Fitting an antibody to a DUF4926 domain

The site on this DUF4926 domain-containing protein from Xanthomonadaceae poses a mixed chemical problem. Its strands present valine, methionine and leucine, with arginines and acidic side chains nearby. A binder has to cover the greasy surface without stranding those charges away from water or a partner.

The target sequence: MSAIRELDVVRVISLEGMRCGLEERYARAPRIGDIAAVVMLLRAPKHADGYLCECVAEDGATCWLATFPRGSIEAVVATP

The starting antibody Fv: VH: QVQLQQSGTELKKPGASVKISCKATGYNFRMAFIEWIKQRPGHGLEWIGEIFAGDGDTNYNENFKGKATFTANTSSNTVYMQLSSLTSEDSAVYYCARRLGEYPADYWGQGTLVTVSA VL: DIVMTQSQKFMSTSVGDRVSVTCKASQNIGGYYAWYQEKPGQSPKTLIYSYSYLKSGVPDRFTGSASGTDFTLTITNVQSEDLAEYFCQQNNSHPYTFGGGTKLEIK

Nothing here has been made or tested, and all structures and outcomes are computed. Binder residues carry a VH or VL prefix and are numbered sequentially along each chain; unprefixed residues belong to the target. Each step edits the best design so far, called the template.

Is VH Y103->K bad news for binding? Yes, the prediction is very bad news. This CDR-H3 tyrosine rests against L42 and L52 on the target's strands and hydrogen-bonds to T67. A charge probably suits those leucines poorly, though the variant cannot be placed reliably enough to read its contacts.

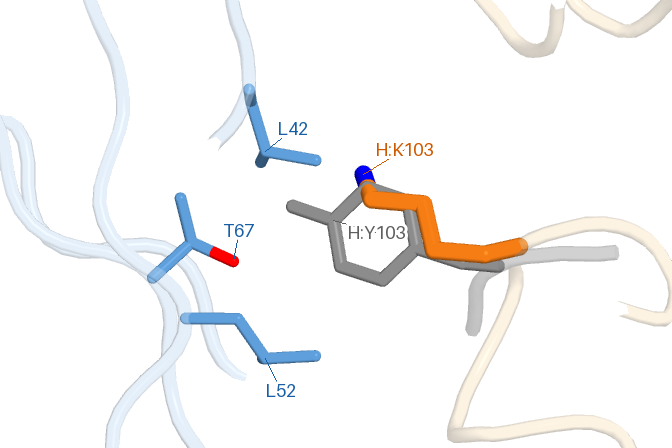
VH Y103->K near target L42, L52 and T67, with the old side chain gray, the new one orange and target residues blue. These views use one predicted model apiece and draw its polar contacts as dashes; the text counts only contacts that most of the models share.

Which better describes the VH F52->Y variant, a stronger binder than the template or a weaker one? A stronger one, as modelled, and it becomes the template. Either ring at this CDR-H2 position lies against R25 in a target helix. The hydroxyl may suit such polar surroundings, but no new contact explains the gain.

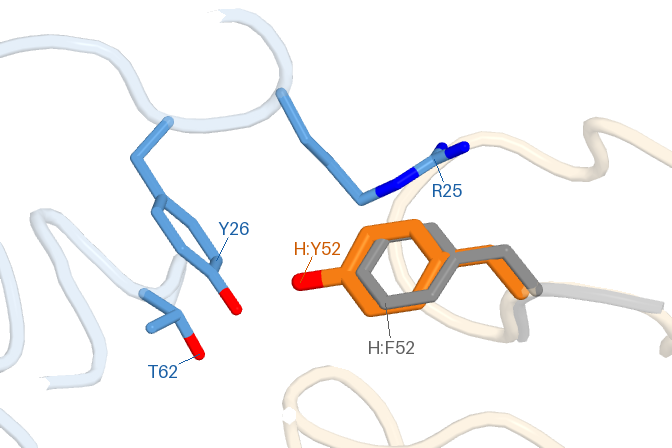
VH F52->Y with target R25, Y26 and T62.

Does the VH M31->I variant hold the target more tightly? Seemingly not; its predicted grip loosens. The CDR-H1 methionine reaches V39, E54 and T62, whereas isoleucine loses V39. New hydrogen bonds appear elsewhere, but the shorter, branched side chain apparently fits less well.

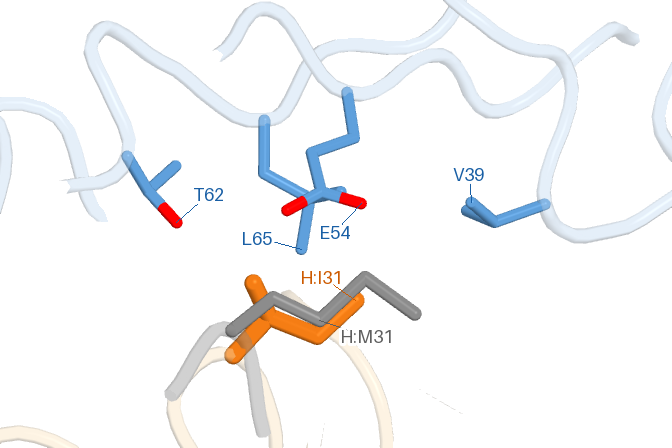
VH M31->I with target V39, E54, T62 and L65.

Does VH E102->W weaken the interaction? Yes, the computed interaction is much weaker. Tryptophan spreads over target loop residues R19, C20 and G21, but gives up the CDR-H3 glutamate's salt bridge to R19. Farther away, VL L54, VL V58 and VL D60 lose contacts with R43, suggesting that the bulky ring also shifts the fit.

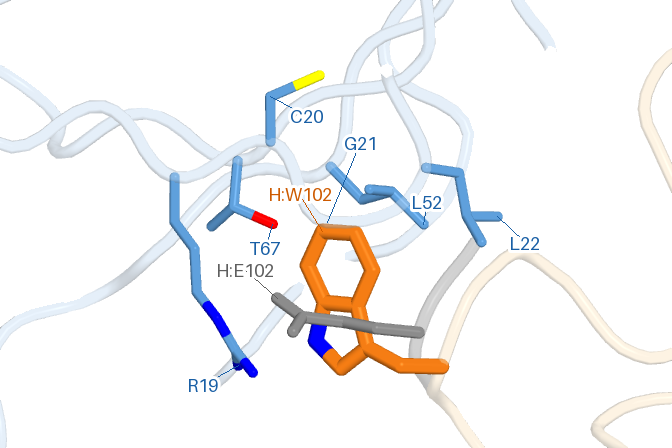
VH E102->W with target R19, C20, G21 and L22.

Is the VH M31->L / VH Y52->F / VL L54->E variant expected to keep, gain or lose binding? It is likely to lose some. The leucine retains V39 and E54, trading T62 for L65 and a backbone hydrogen bond to Y26, while the phenylalanine meets R25 and Y26. The new CDR-L2 glutamate keeps the backbone bond to R43 but leans on P45 instead. Undoing the helpful tyrosine probably contributes, though the effects cannot be separated.

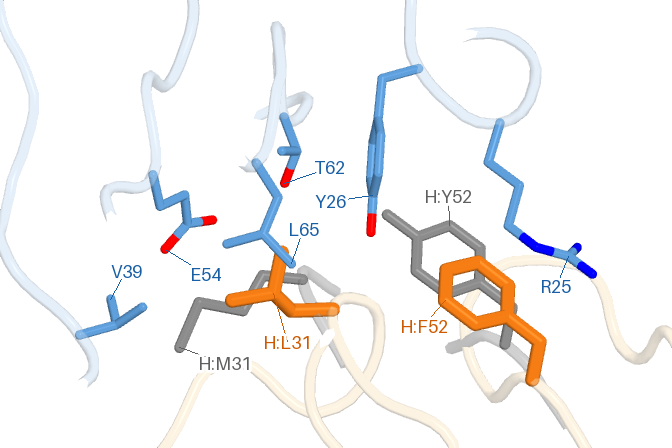
VH M31->L / VH Y52->F with target R25, Y26, V39, E54 and L65.

Is VL Y53->S bad news for the binder? Yes, predicted binding falls. The CDR-L2 tyrosine covers L42 and A44; serine keeps L42 and bonds to the backbone of R43, but no longer reaches A44. The salt bridge from VL D60 to R43 also goes, so the ring may help seat this whole edge.

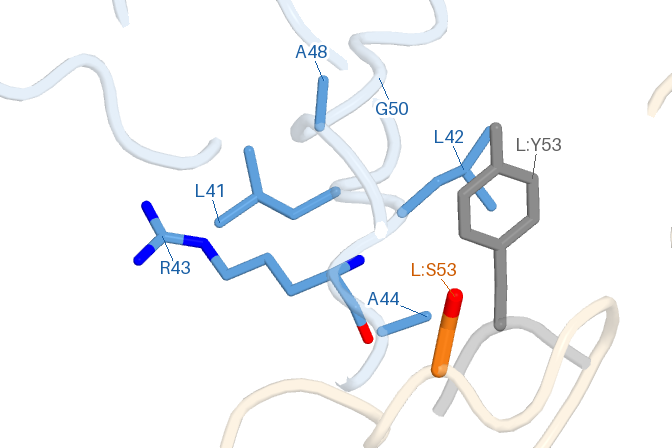
VL Y53->S with target L42, R43 and A44.

Is the VH Y103->M variant a stronger binder than the template, or a weaker one? A weaker one, by prediction. Methionine still touches L42, but loses the tyrosine's contacts with M40 and L52 and its hydrogen bond to T67. Being hydrophobic does not seem to be enough here.

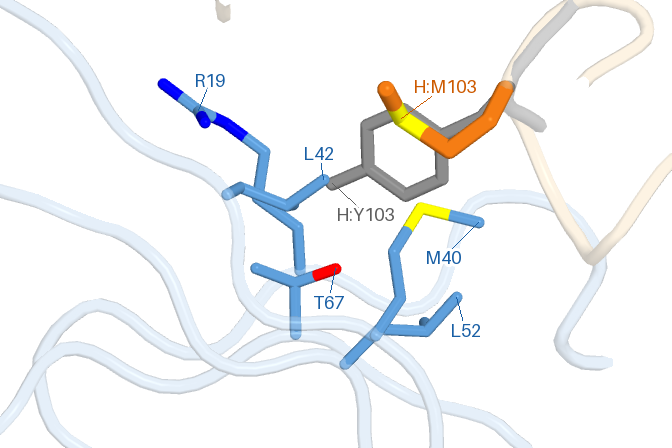
VH Y103->M with target M40, L42, L52 and T67.

Does VH D55->E / VH R98->G / VL S52->I give a tighter hold? Seemingly not; the modelled grip loosens sharply. In the template, VH D55 forms a salt bridge with R25, while VH R98 and VL S52 only graze V39 and R43, respectively. The variant has no dependable bound structure. Glycine at the base of CDR-H3 might unsettle the loop, but no single edit can be blamed.

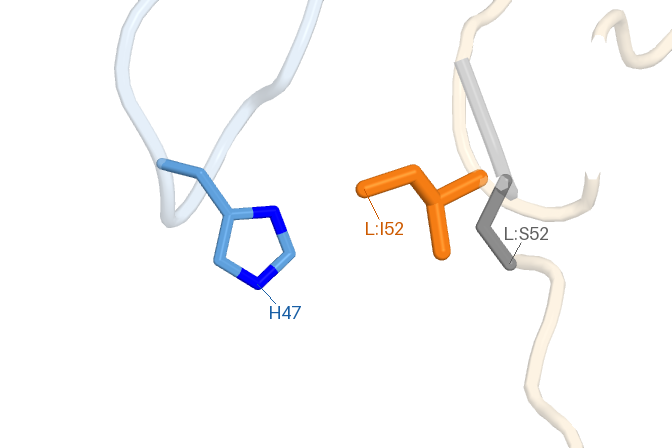
VL S52->I near target H47, with the variant laid onto the earlier design's pose.

Does VH Y103->H / VL Y51->F / VL L54->W weaken the interaction? Yes, it is predicted to. Histidine preserves the L52 contact and the T67 hydrogen bond but lets go of M40 and L42. In CDR-L2, phenylalanine settles against R19 and tryptophan adds P45 while retaining R43. Those additions may fail to repay the lost coverage of the strands.

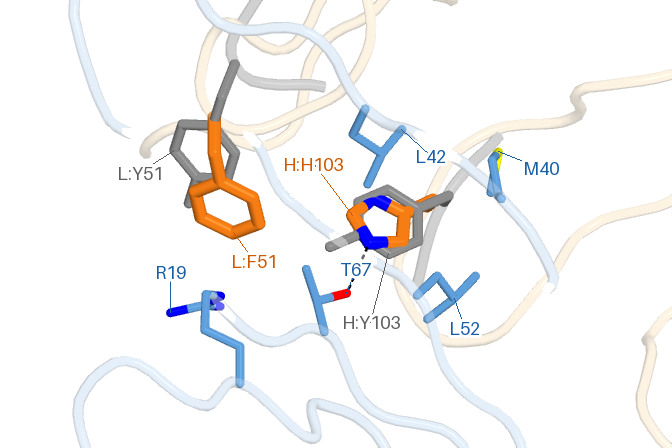
VH Y103->H / VL Y51->F with target R19, M40, L42, L52 and T67.

Should we expect VH N28->D to keep, gain or lose binding? The expectation is a loss. This CDR-H1 asparagine hydrogen-bonds to the target's E54. Aspartate has nearly the same shape, but cannot donate that bond and sets one negative charge beside another, a likely source of repulsion.

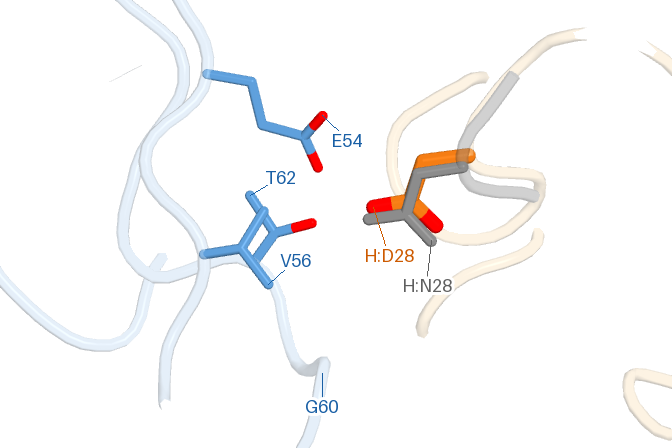
VH N28->D with target E54, V56, G60 and T62.

Is VH Y103->T bad news for binding? Yes, the computed loss is large. Threonine merely brushes M40, leaving L42, L52 and T67 behind, and neighbouring VH D106's side of the loop is left without the ring's broad coverage. VH E102 also loses its salt bridge to R19. So short a side chain probably cannot span this patch.

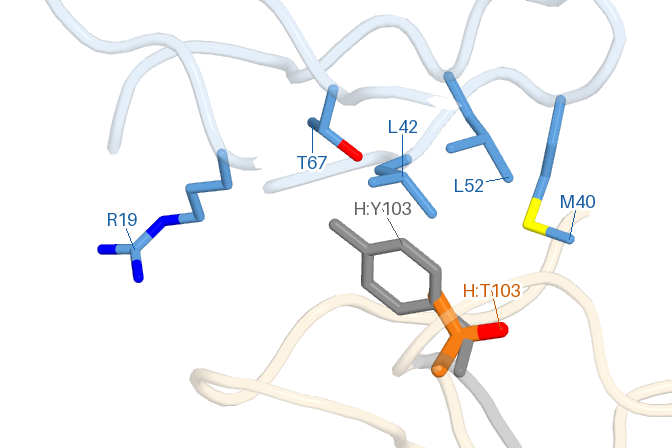
VH Y103->T with target R19, M40, L42, L52 and T67.

Does VH E102->P make a stronger binder or a weaker one? A weaker one, as modelled. Proline touches C20 in place of G21 and cannot form the salt bridge to R19. VL Y53 picks up a hydrogen bond to that arginine, but as with tryptophan, removing the acid appears costly.

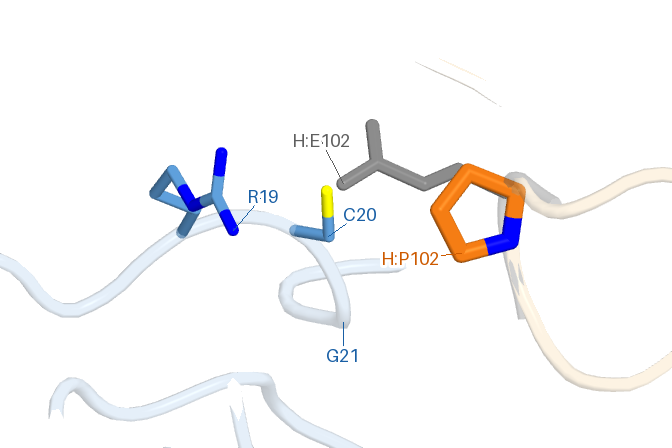
VH E102->P with target R19, C20 and G21.

Does the VH E102->D / VL Y32->R / VL Y51->D variant hold on more tightly? Seemingly yes, by prediction, and all three edits enter the template. VH D102 keeps the R19 salt bridge and the G21 contact while adding L22. Both replaced tyrosines only skim R19. Now VL D51 makes a backbone hydrogen bond to H47, and VL R32 in CDR-L1 sits near the like-charged R19. The set wins despite that apparent repulsion, and no edit can claim the credit alone.

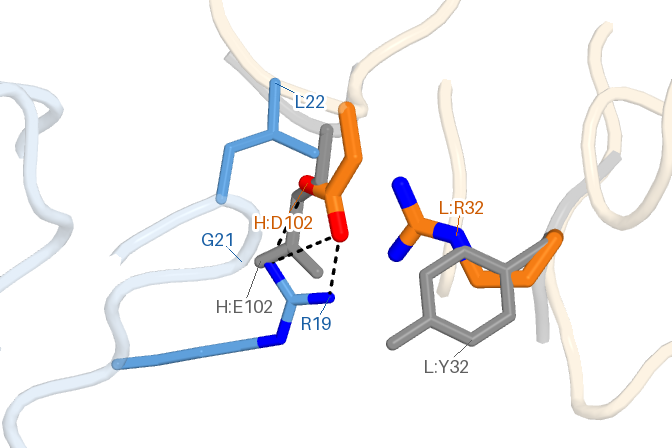
VH E102->D / VL Y32->R with target R19, G21 and L22.

Does VH N28->R weaken the interaction? No, the modelled interaction tightens, and the edit carries forward. Arginine replaces the hydrogen bond to E54 with a salt bridge, lies along V56 and bonds to the backbone of G60. Read beside the aspartate result, this suggests that positive charge and reach both suit the position.

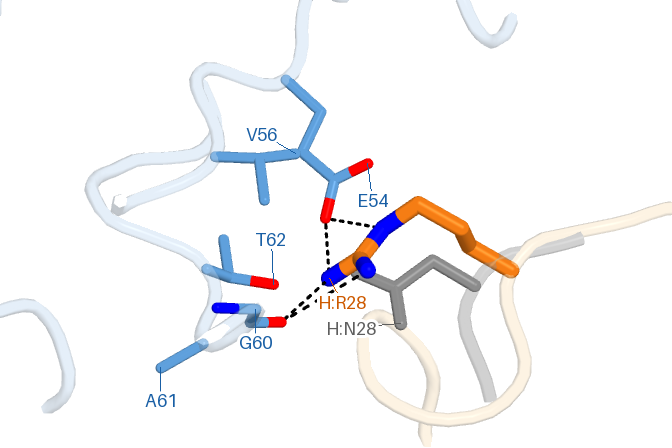
VH N28->R with target E54, V56 and G60.

Is the VH M31->F variant expected to keep, gain or lose binding? It is likely to lose a great deal. Phenylalanine touches V39 and E54 just as methionine does, while VH R30 stops resting on G60 and VL Y53 on R43. A rigid ring may push the partners out of position, but these contacts do not fully explain so large a drop.

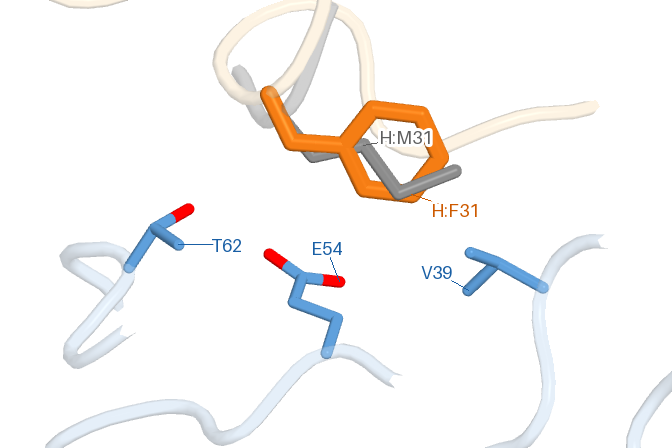
VH M31->F with target V39, E54 and T62.

Is VL R32->K bad news? No, the prediction is neither good nor bad, and the template keeps arginine. Lysine leaves the same positive charge near R19, and a new hydrogen bond from VH Y103 to R19 brings no clear benefit.

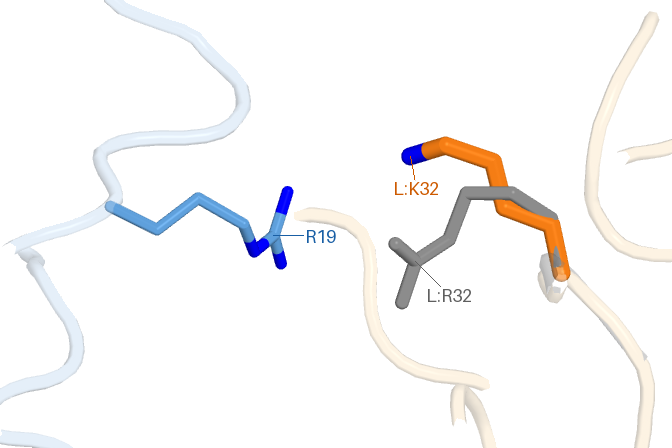
VL R32->K with target R19.

Is the VH D57->E variant a stronger binder or a weaker one? Neither; it is predicted to bind about equally, so aspartate stays. Both acids form a salt bridge from CDR-H2 to R25, which suggests some tolerance for length here.

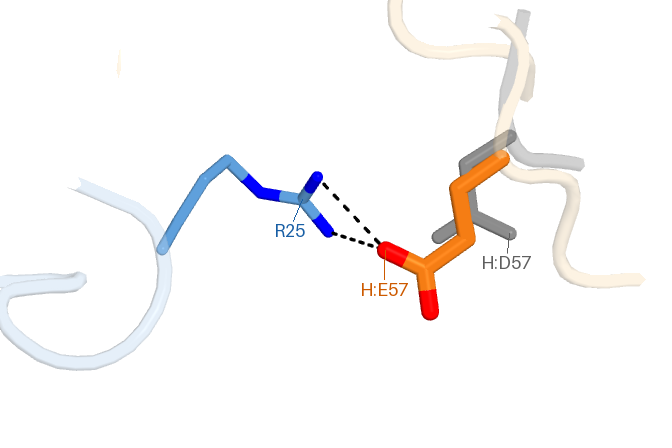
VH D57->E with target R25.

Does VH Y52->R weaken the interaction? Yes, computed binding declines. Arginine bonds to the backbone of R25, but replaces the ring against that residue with a like charge, and VH D55 loses its salt bridge to it. Repulsion plausibly outweighs the new bond.

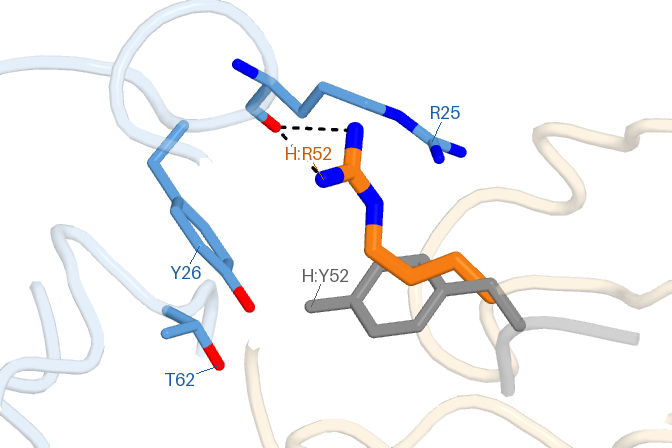
VH Y52->R with target R25, Y26 and T62.

The best design overall carries VH N28->R / VH F52->Y / VH E102->D / VL Y32->R / VL Y51->D. It is predicted to bind far better than the start, with a confidently modelled interface.

Its sequence: VH: QVQLQQSGTELKKPGASVKISCKATGYRFRMAFIEWIKQRPGHGLEWIGEIYAGDGDTNYNENFKGKATFTANTSSNTVYMQLSSLTSEDSAVYYCARRLGDYPADYWGQGTLVTVSA VL: DIVMTQSQKFMSTSVGDRVSVTCKASQNIGGRYAWYQEKPGQSPKTLIYSDSYLKSGVPDRFTGSASGTDFTLTITNVQSEDLAEYFCQQNNSHPYTFGGGTKLEIK

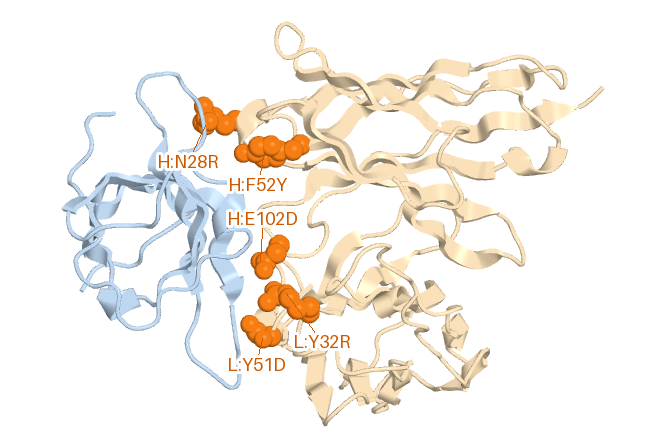
The final complex, with the target pale blue, the binder pale orange and side chains that differ from the start as orange spheres.

On this target's hydrophobic strands, the predictions favor tyrosine at VH 103, which covers M40, L42 and L52 while bonding to T67. VH L100 and VL Y49 share that surface, though neither is varied here. Flexible methionine at VH 31 fares better than isoleucine or phenylalanine, and tyrosine at VL 53 better than serine, along the edge where VL L54, VL V58 and VL D60 hold R43.

Around that patch, the predictions favor complementary charges: arginine at VH 28 for E54, an acid at VH 102 for R19, and acids at VH 55 and VH 57 beside tyrosine at VH 52 for R25. They argue against shrinking or charging VH 103, removing the acid at VH 102, and placing like charges against E54 or R25. A positive side chain at VL 32 is tolerated near R19, but its own contribution is unknown.